# Worked problems: a nanobody against a copper amine oxidase N-terminal domain-containing protein

The target is a copper amine oxidase N-terminal domain-containing protein from Paenibacillaceae, and the binder is a nanobody. Nothing here was tested in the lab: structures and binding effects alike are a model's predictions. Residues are numbered sequentially along each chain.

Target sequence: MKLDSTSAAVDEQAYTLEVAPFTLEGRTMVPIRFIGEALGAKVDWNAEARRVTLTKDDIKIELVIDQKDAYVNGALHVLDSPAVIREGITLVPVRFVSESMKMKVFFDDGEIVITDAKEQTGK

Starting nanobody, the first current lead: EVQLVESGGGLVQAGGSLRLSCAASGFTISRRLMTWYRQAPGKEREWVAAIQGDGFTSYADSVKGRFTISRDNSKNTVYLQMNSLKPEDTAVYYCNVDSGYRRRSAEDYWGQGTQVTVSS

Modelled complex:
């Protein structure tokens, strides 16, 4: 996926994002349901508590919309940029979420690439 | 002008079902956060269910498994399917839209409500 573009791909399958990736306070923000699908994580949203949860295997990430405190398996992590809702869609910091799920993230000329944690290939 | 019009309320026996509709005009629901609230007499307004622009849903614990929020973008309408109704579901049900980036007060984007009465 690429900054300011609604075009993305997961394993070469094309997707159209509802909101384009963008930068907030130095962090790249992406739609949570897209990143959940890309990582194979279950995504849940509690609108009353303003909380979103991603779960994969034994990893649980909890984010509160507009708050920088996040929890990975109950351990506190302080984010540079919180999860936000924009144009009716929840967006989350792509690096934090992906790396918490043991994936690698690469940024190159506005392009964002997420890959499995295996041999060092970069892209 | 933004308008939300709820319909589909009525009197139903416990265990029954109703389907509420919220018809929107003046904006397109496809990229908006749409929410159902309810208010029983003498009680504060209570959040019930919400749906994001991409179809992501959330439910209050009291209705989870019984109520389903959905939308039809071609009709610019949000629905609340209410099954296994209980007397405690009796309330006026309101539809709400979050103004998103251009903030106005939440009251500017509420419907008039539809009464749901569940008899024992």
């Amino acid at each position: 996926m690429k900054l300011d573009s609604t075009s993305a791909a997961v394993d070469e399958q094309a997707y159209t994002l509802e909101v384009a990736p963008f930068t907030l306070e130095g962090r790249t923000m992406v739609p949570i349901r897209f990143i959940g699908e890309a990582l194979g994580a279950k995504v849940d949203w509690n609108a009353e508590a303003r909380r979103v949860t991603l779960t994969k295997d034994d990893i649980k990430i909890e984010l509160v919309i507009d708050q920088k405190d996040a929890y990975v398996n109950g351990a506190l992590h302080v984010l540079d940029s919180p999860a936000v809702i924009r144009e009716g869609i929840t967006l989350v910091p792509v690096r934090f979420v992906s790396e918490s799920m043991k994936m690698k993230v690469f940024f190159d000329d506005g392009e964002i690439v997420i890959t499995d944690a295996k041999e060092q290939t970069g892209k | 002008e933004v308008q939300l019009v709820e319909s589909g309320g009525g009197l139903v026996q416990a265990g029954g079902s109703l389907r509420l509709s919220c018809a929107a005009s003046g904006f397109t629901i496809s990229r908006r956060l749409m929410t159902w609230y309810r208010q029983a007499p003498g009680k504060e307004r209570e959040w019930v269910a919400a749906i994001q622009g991409d179809g992501f849903t959330s439910y209050a614990d009291s209705v989870k498994g019984r109520f389903t929020i959905s939308r039809d973008n071609s009709k610019n309408t949000v629905y609340l399917q209410m099954n296994s109704l209980k007397p405690e579901d009796t309330a006026v049900y309101y539809c709400n839209v979050d103004s998103g980036y251009r903030r106005r007060s939440a009251e500017d984007y509420w419907g008039q409500g539809t009464q749901v009465t569940v008899s024992s």

## 1. Serine 58 to isoleucine

Problem: Position 58 of the binder lies in CDR2. Does changing serine 58 to isoleucine raise predicted binding?

Solution: It does, according to the model, and the edit is carried forward. In the starting design, Ser58's side chain hydrogen-bonds to the backbone of the target's Trp45 and Ala47 and also packs against Trp45, Asn46 and Ala47. Ile58 gives all of that up and rests on the target's Val43, one greasy side chain against another. The whole binder also shifts: Leu33 now reaches the target's Gly88, while Trp47 and Ala50 lose their contacts. With so much moving at once, the gain can't be pinned on a single contact.

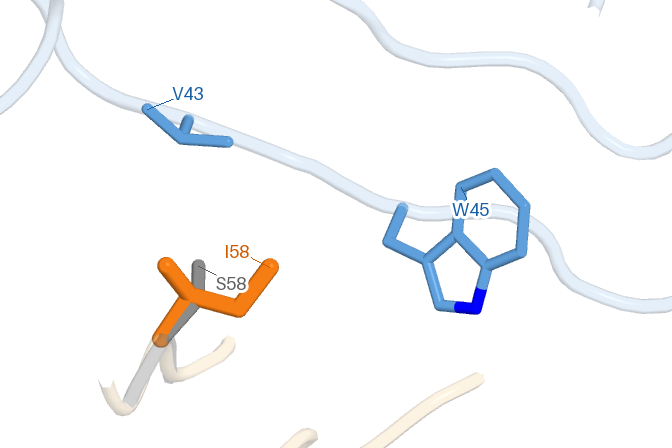
Serine 58 to isoleucine, with the old side chain gray, the new one orange and the target's Val43 and Trp45 blue; the old binder is laid onto the new pose. Each close-up shows one of several predicted models, with close polar atoms joined by dashes; the discussion ignores those that don't recur across predictions.

## 2. Glutamine 52 to asparagine

Problem: Position 52 is also in CDR2. Does the glutamine 52 to asparagine mutant still hold onto the target as well as before?

Solution: No, it is predicted to hold on far less well, so glutamine stays. In the current lead, Gln52's side chain hydrogen-bonds to Thr90 of the target, at both its backbone and its side chain, and packs on the target's Ile32. Asparagine has the same amide group on a shorter arm, which may not suit this pose. The model can't place the mutant with confidence, however, so its contacts don't settle the matter.

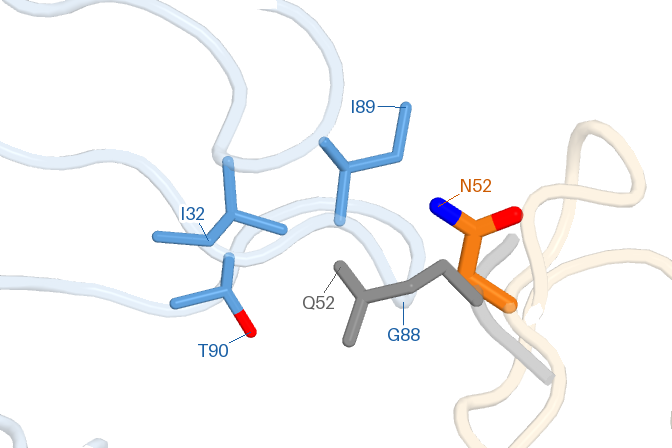
Glutamine 52 to asparagine, laid onto the earlier design's pose, with the target's Ile32, Gly88, Ile89 and Thr90.

## 3. Leucine 33 to isoleucine, glutamine 52 to asparagine, tyrosine 101 to glycine

Problem: This mutant carries three edits, in CDR1, CDR2 and CDR3 respectively. What is its expected binding relative to the current lead?

Solution: Likely much impaired, and none of the edits is kept. Before the change, Leu33 packs on the target's Trp45 and Gly88, Gln52 makes its Thr90 hydrogen bonds, and Tyr101 has no steady contact with the target. Again the model offers no trustworthy placement. Asparagine 52 gave a similar predicted loss by itself on this same lead, so this mutant says little about the other two edits.

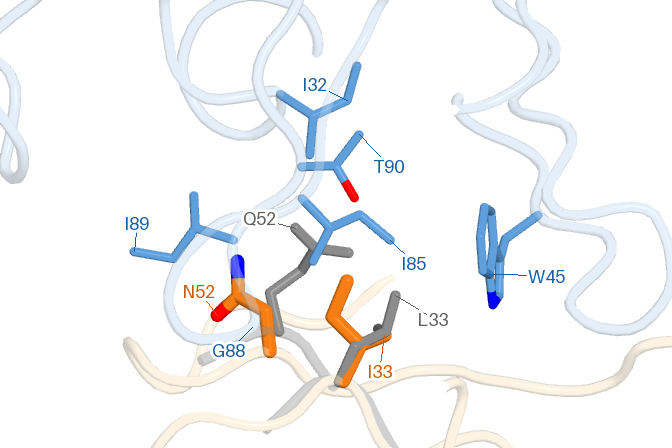
Leucine 33 to isoleucine and glutamine 52 to asparagine, laid onto the earlier design's pose, with the target's Ile32, Trp45, Ile85, Gly88, Ile89 and Thr90.

## 4. Glutamine 52 to valine, tyrosine 59 to asparagine, aspartate 98 to asparagine

Problem: The first two edits sit in CDR2 and the third in CDR3. Does the combination raise predicted binding?

Solution: It doesn't; it is predicted to lower it greatly, and the current lead stands. Valine can't replace the hydrogen bonds Gln52 makes to Thr90. Asparagine 98 removes the negative charge that lets Asp98 form a salt bridge with the target's Arg50. Tyr59 only grazes the target's Asp44. Either of the first two losses could plausibly hurt, but the edits came together and the mutant's pose is unreliable, so the blame can't be divided.

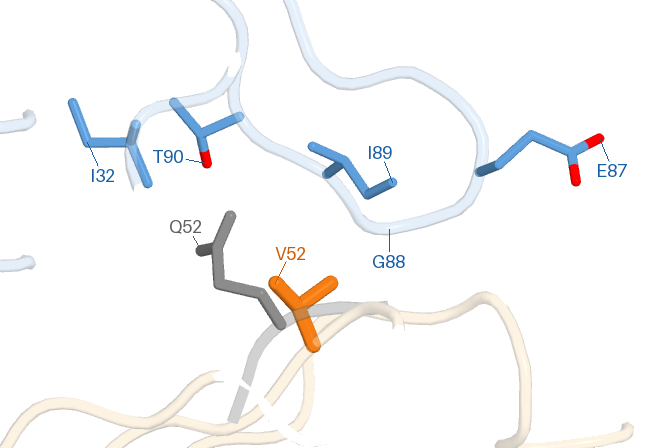
Glutamine 52 to valine, laid onto the earlier design's pose, with the target's Ile32, Glu87, Gly88, Ile89 and Thr90.

## 5. Glycine 53 to alanine, threonine 57 to proline, isoleucine 58 to serine

Problem: All three edits fall in CDR2, and the last restores the starting residue. Does this mutant still hold onto the target as well as before?

Solution: Yes, and even better, by prediction; all three edits are carried forward. Ala53 keeps the backbone-to-backbone hydrogen bond that Gly53 makes with the target's Gly88, and its small added methyl packs on Gly88 and Ile89. Pro57 lightly touches Trp45. Ser58 recovers its side-chain hydrogen bonds to the backbone of Trp45 and Ala47. The binder shifts again, bringing Trp47 and Ala50 back into contact, while Leu33 leaves Gly88. The extra packing at 53 may help, but no edit was isolated.

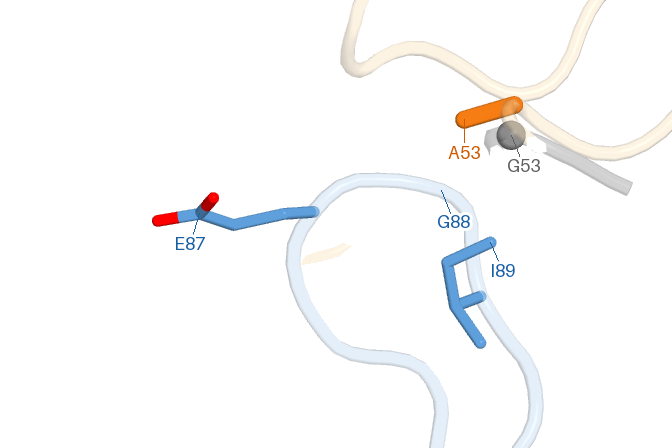
Glycine 53 to alanine, with the target's Glu87, Gly88 and Ile89.

## 6. Serine 99 to aspartate

Problem: Position 99 is in CDR3. What is the expected binding of this mutant relative to the current lead?

Solution: Likely comparable, so the lead is unchanged. Neither Ser99 nor Asp99 makes steady contact with the target. A new negative charge probably matters little where there is no close partner.

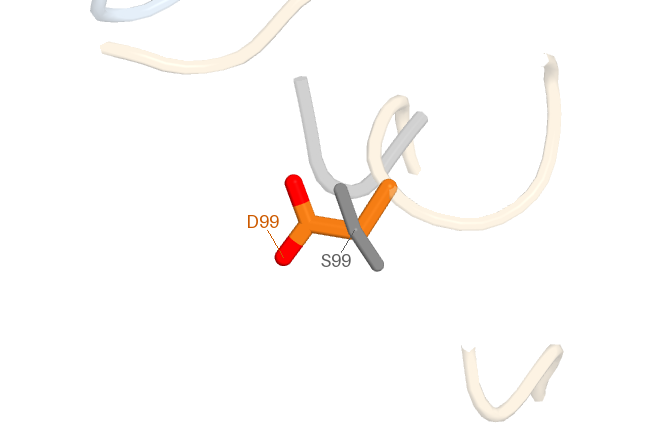
Serine 99 to aspartate, where no target residue is close enough to be drawn.

## 7. Isoleucine 51 to valine, proline 57 to histidine, arginine 103 to phenylalanine

Problem: Two edits in CDR2 join one in CDR3. Does the trio raise predicted binding?

Solution: It doesn't; binding is predicted to fall, and the lead stays as it was. Residues 51 and 57 graze Trp45 both before and after. Arg103 sits near the target's Arg50, a pairing of like charges, and Phe103 removes it without gaining a steady contact. Relief from that repulsion might have been expected to help. Gln52 does lose its packing on Thr90, but the contacts don't show which edit is responsible.

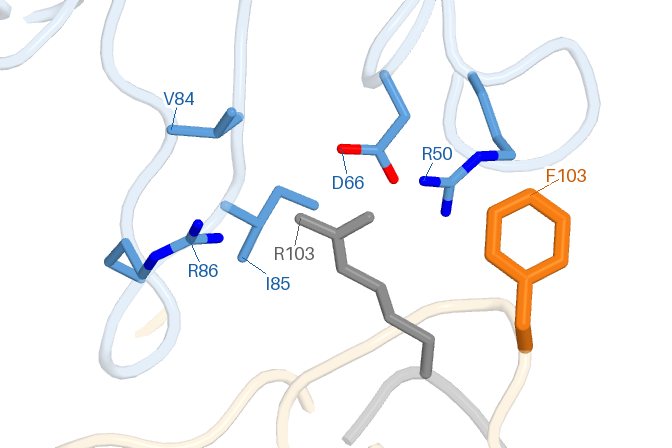
Arginine 103 to phenylalanine, with the target's Arg50, Asp66, Val84, Ile85 and Arg86.

## 8. Phenylalanine 56 to glutamate

Problem: Position 56 is in CDR2. Does the phenylalanine 56 to glutamate mutant still hold onto the target as well as before?

Solution: No, it is predicted to hold on far less well, and phenylalanine remains. Phe56 packs on the target's Ile32, Arg33, Val43 and Trp45. Glu56 loses Ile32 and only skims the other three. The likely reason is that a charged side chain is a poor substitute for a large aromatic one on a mostly greasy surface, even with Arg33 nearby.

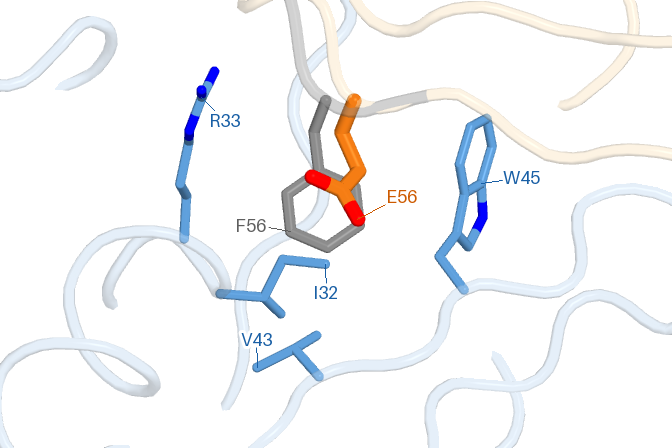
Phenylalanine 56 to glutamate, with the target's Ile32, Arg33, Val43 and Trp45.

## 9. Arginine 32 to tyrosine, isoleucine 51 to leucine, phenylalanine 56 to valine

Problem: One edit is in CDR1 and two are in CDR2. What is the expected binding relative to the current lead?

Solution: Likely much impaired; nothing is carried forward. Arg32 and Ile51 make only slight contacts, with Glu87 and Gly88 and with Trp45 respectively, whereas Phe56 is broadly packed. Valine is greasy but much smaller, so lost bulk at 56 is a reasonable suspect. It is no more than that, since the edits came together and the model has no reliable pose for them.

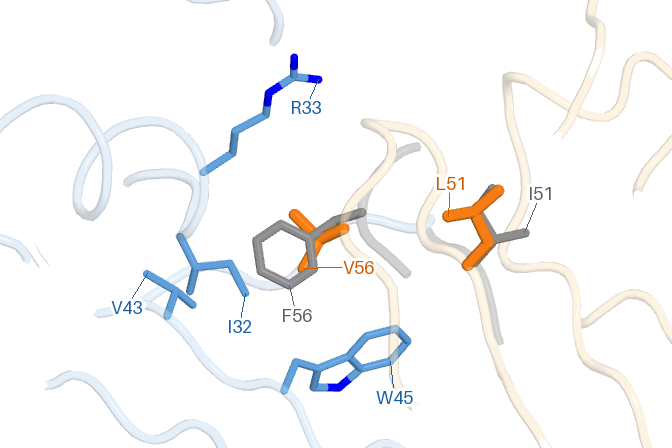
Phenylalanine 56 to valine and isoleucine 51 to leucine, with the target's Ile32, Arg33, Val43 and Trp45.

## 10. Alanine 50 to lysine

Problem: The binder's position 50 is in CDR2. Does alanine 50 to lysine raise predicted binding?

Solution: It doesn't; it is predicted to lower it sharply, and alanine stays. Ala50 packs on the target's Trp45. Lysine is long and positively charged, and probably fits badly where a small, uncharged residue lies against that ring. The model finds no dependable pose for the mutant, so any new contacts remain unknown.

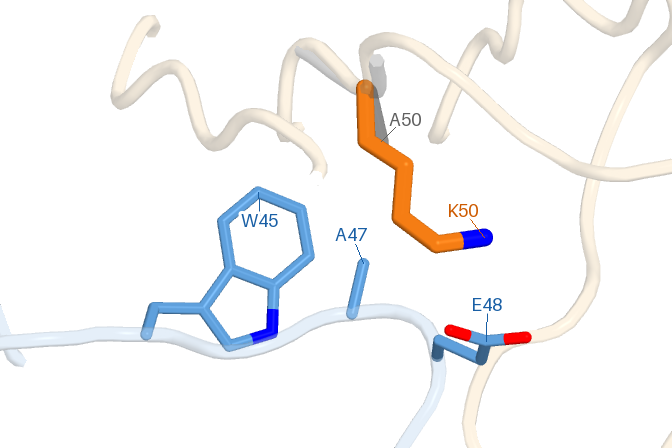
Alanine 50 to lysine, laid onto the earlier design's pose, with the target's Trp45, Ala47 and Glu48.

## 11. Glutamine 52 to serine

Problem: Does the glutamine 52 to serine mutant, edited in CDR2, still hold onto the target as well as before?

Solution: No, it is predicted to hold on less well, so glutamine is retained. In the current lead, Gln52 packs on Trp45, Ile89 and Thr90 and hydrogen-bonds to Thr90's backbone and side chain. Ser52 keeps only the Trp45 packing, and neighboring Ala50 loses its own contact there. Serine is probably too short to replace what glutamine's amide provides.

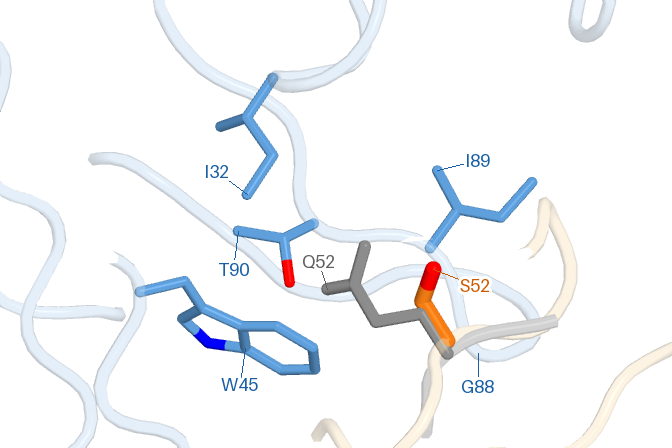
Glutamine 52 to serine, with the target's Ile32, Trp45, Gly88, Ile89 and Thr90.

## 12. Alanine 53 to arginine

Problem: What is the expected binding of this CDR2 mutant relative to the current lead?

Solution: Likely impaired; alanine 53 stays. On paper arginine gains a good deal: a salt bridge with the target's Glu87 and a side-chain hydrogen bond to the backbone of Glu18, with the backbone bond to Gly88 intact. But it loses the packing on Ile89, and its neighbors suffer: Gln52 leaves Thr90, Phe56 leaves Ile32, and Asp54's backbone loses its hydrogen bond to Arg33. The bulky side chain may cost more nearby than its charge earns.

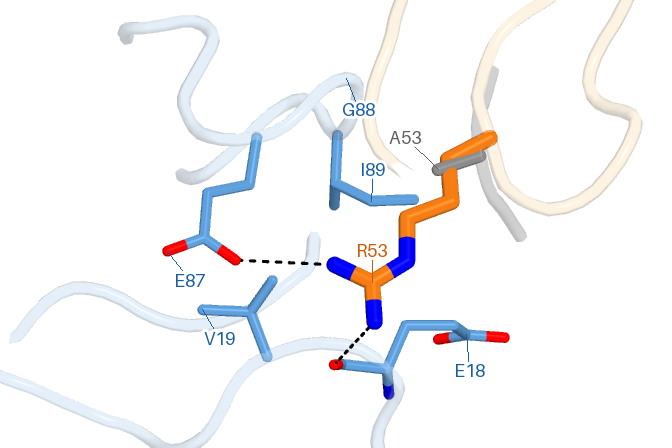
Alanine 53 to arginine, with the target's Glu18, Val19, Glu87, Gly88 and Ile89.

## 13. Isoleucine 51 to glutamate

Problem: Does this CDR2 edit raise predicted binding?

Solution: It doesn't; predicted binding is flat, and isoleucine is kept. Either residue barely reaches Trp45, which may be why even a new charge is tolerated. Small rearrangements follow nearby: Gln52 loses packing on Ile89 and Thr90, and Phe56 trades Ile32 for Asp44.

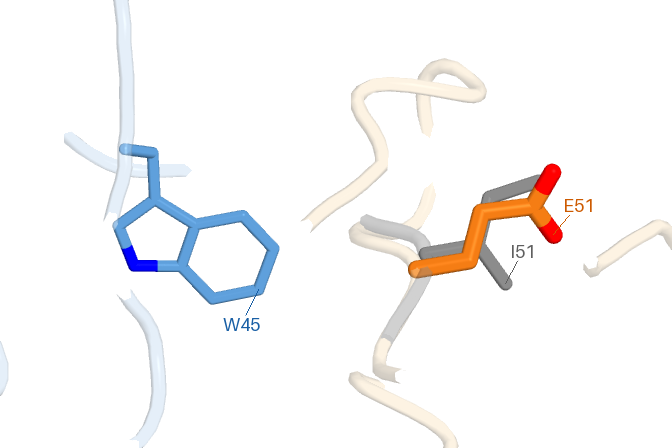
Isoleucine 51 to glutamate, with the target's Trp45.

## 14. Aspartate 54 to glutamate, phenylalanine 56 to tyrosine, arginine 103 to threonine

Problem: Two edits in CDR2 are paired with one in CDR3. Does this mutant still hold onto the target as well as before?

Solution: No, it is predicted to hold on far less well, and the lead stands. Yet the contacts look largely preserved. Glu54 keeps Asp54's packing on Glu18 and Ile89 and its backbone hydrogen bond to Arg33. Tyr56 loses Arg33 but gains a side-chain hydrogen bond to Val43's backbone. Thr103 removes the like charge near Arg50. These contacts don't explain so large a drop.

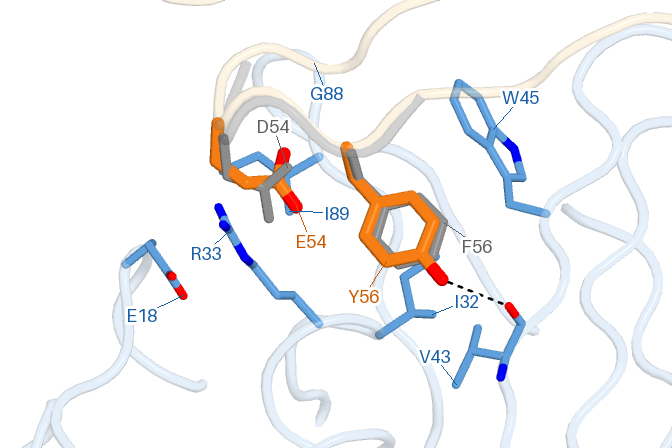
Phenylalanine 56 to tyrosine and aspartate 54 to glutamate, with the target's Glu18, Ile32, Arg33, Val43, Trp45, Gly88 and Ile89.

## 15. Glutamine 52 to asparagine, on a different lead

Problem: The edit from the second problem returns, now beside Ala53, Pro57 and Ser58 rather than Gly53, Thr57 and Ile58. What is the expected binding relative to the current lead?

Solution: Likely improved, and asparagine 52 is carried forward. It keeps glutamine's hydrogen bonds to Thr90 and adds one to the backbone of Gly88, while packing on Trp45, Gly88 and Ile89. The additional bond may account for the gain. The opposite prediction on the earlier lead suggests that the value of this edit depends on its surroundings.

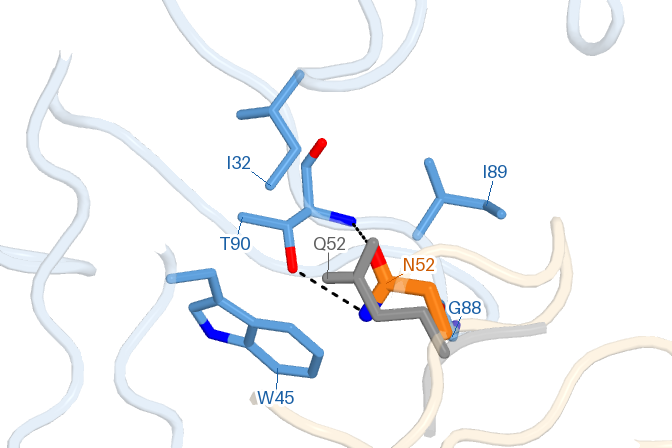
Glutamine 52 to asparagine, with the target's Ile32, Trp45, Gly88, Ile89 and Thr90.

## The best design

The last mutant is the overall best. It differs from the start by asparagine 52, alanine 53 and proline 57, and is predicted to bind far better, though the model is only moderately confident of its interface.

Final nanobody: EVQLVESGGGLVQAGGSLRLSCAASGFTISRRLMTWYRQAPGKEREWVAAINADGFPSYADSVKGRFTISRDNSKNTVYLQMNSLKPEDTAVYYCNVDSGYRRRSAEDYWGQGTQVTVSS

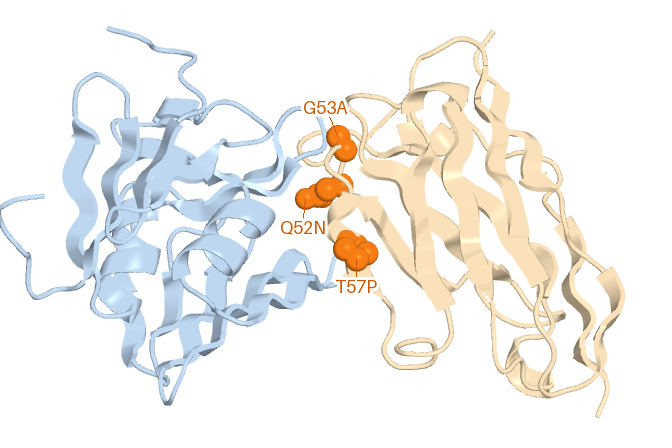
The whole final complex, target pale blue and binder pale orange, with the side chains that differ from the start as orange spheres.

## What this target wants from a binder

The predictions favor a CDR2 that fits closely around the target's Trp45 and its Gly88 to Thr90 stretch. At position 52 they favor an amide side chain that hydrogen-bonds to Thr90; serine falls short, and asparagine beats glutamine only in the later setting. At 53 they favor small alanine over arginine, though alanine's edge over glycine was never isolated. At 50, small and uncharged is favored over lysine.

Position 56 calls for phenylalanine's greasy bulk. Glutamate is clearly disfavored there, while valine and tyrosine appeared only in losing combinations. Position 58 stays open: isoleucine helped the starting design, yet serine returned as part of a better trio. Positions 51 and 99 seem to matter less, each accepting an acidic residue with little predicted change.

Charge pairs also appear in the final model: the binder's Arg31 with Glu87, and its Lys64 with Asp44. Neither was tested by an edit, so keeping them is a sensible default rather than a demonstrated need. Above all, the predictions warn against putting charge or bulk into the close-packed parts of CDR2, and against assuming that an edit will behave the same way on every lead.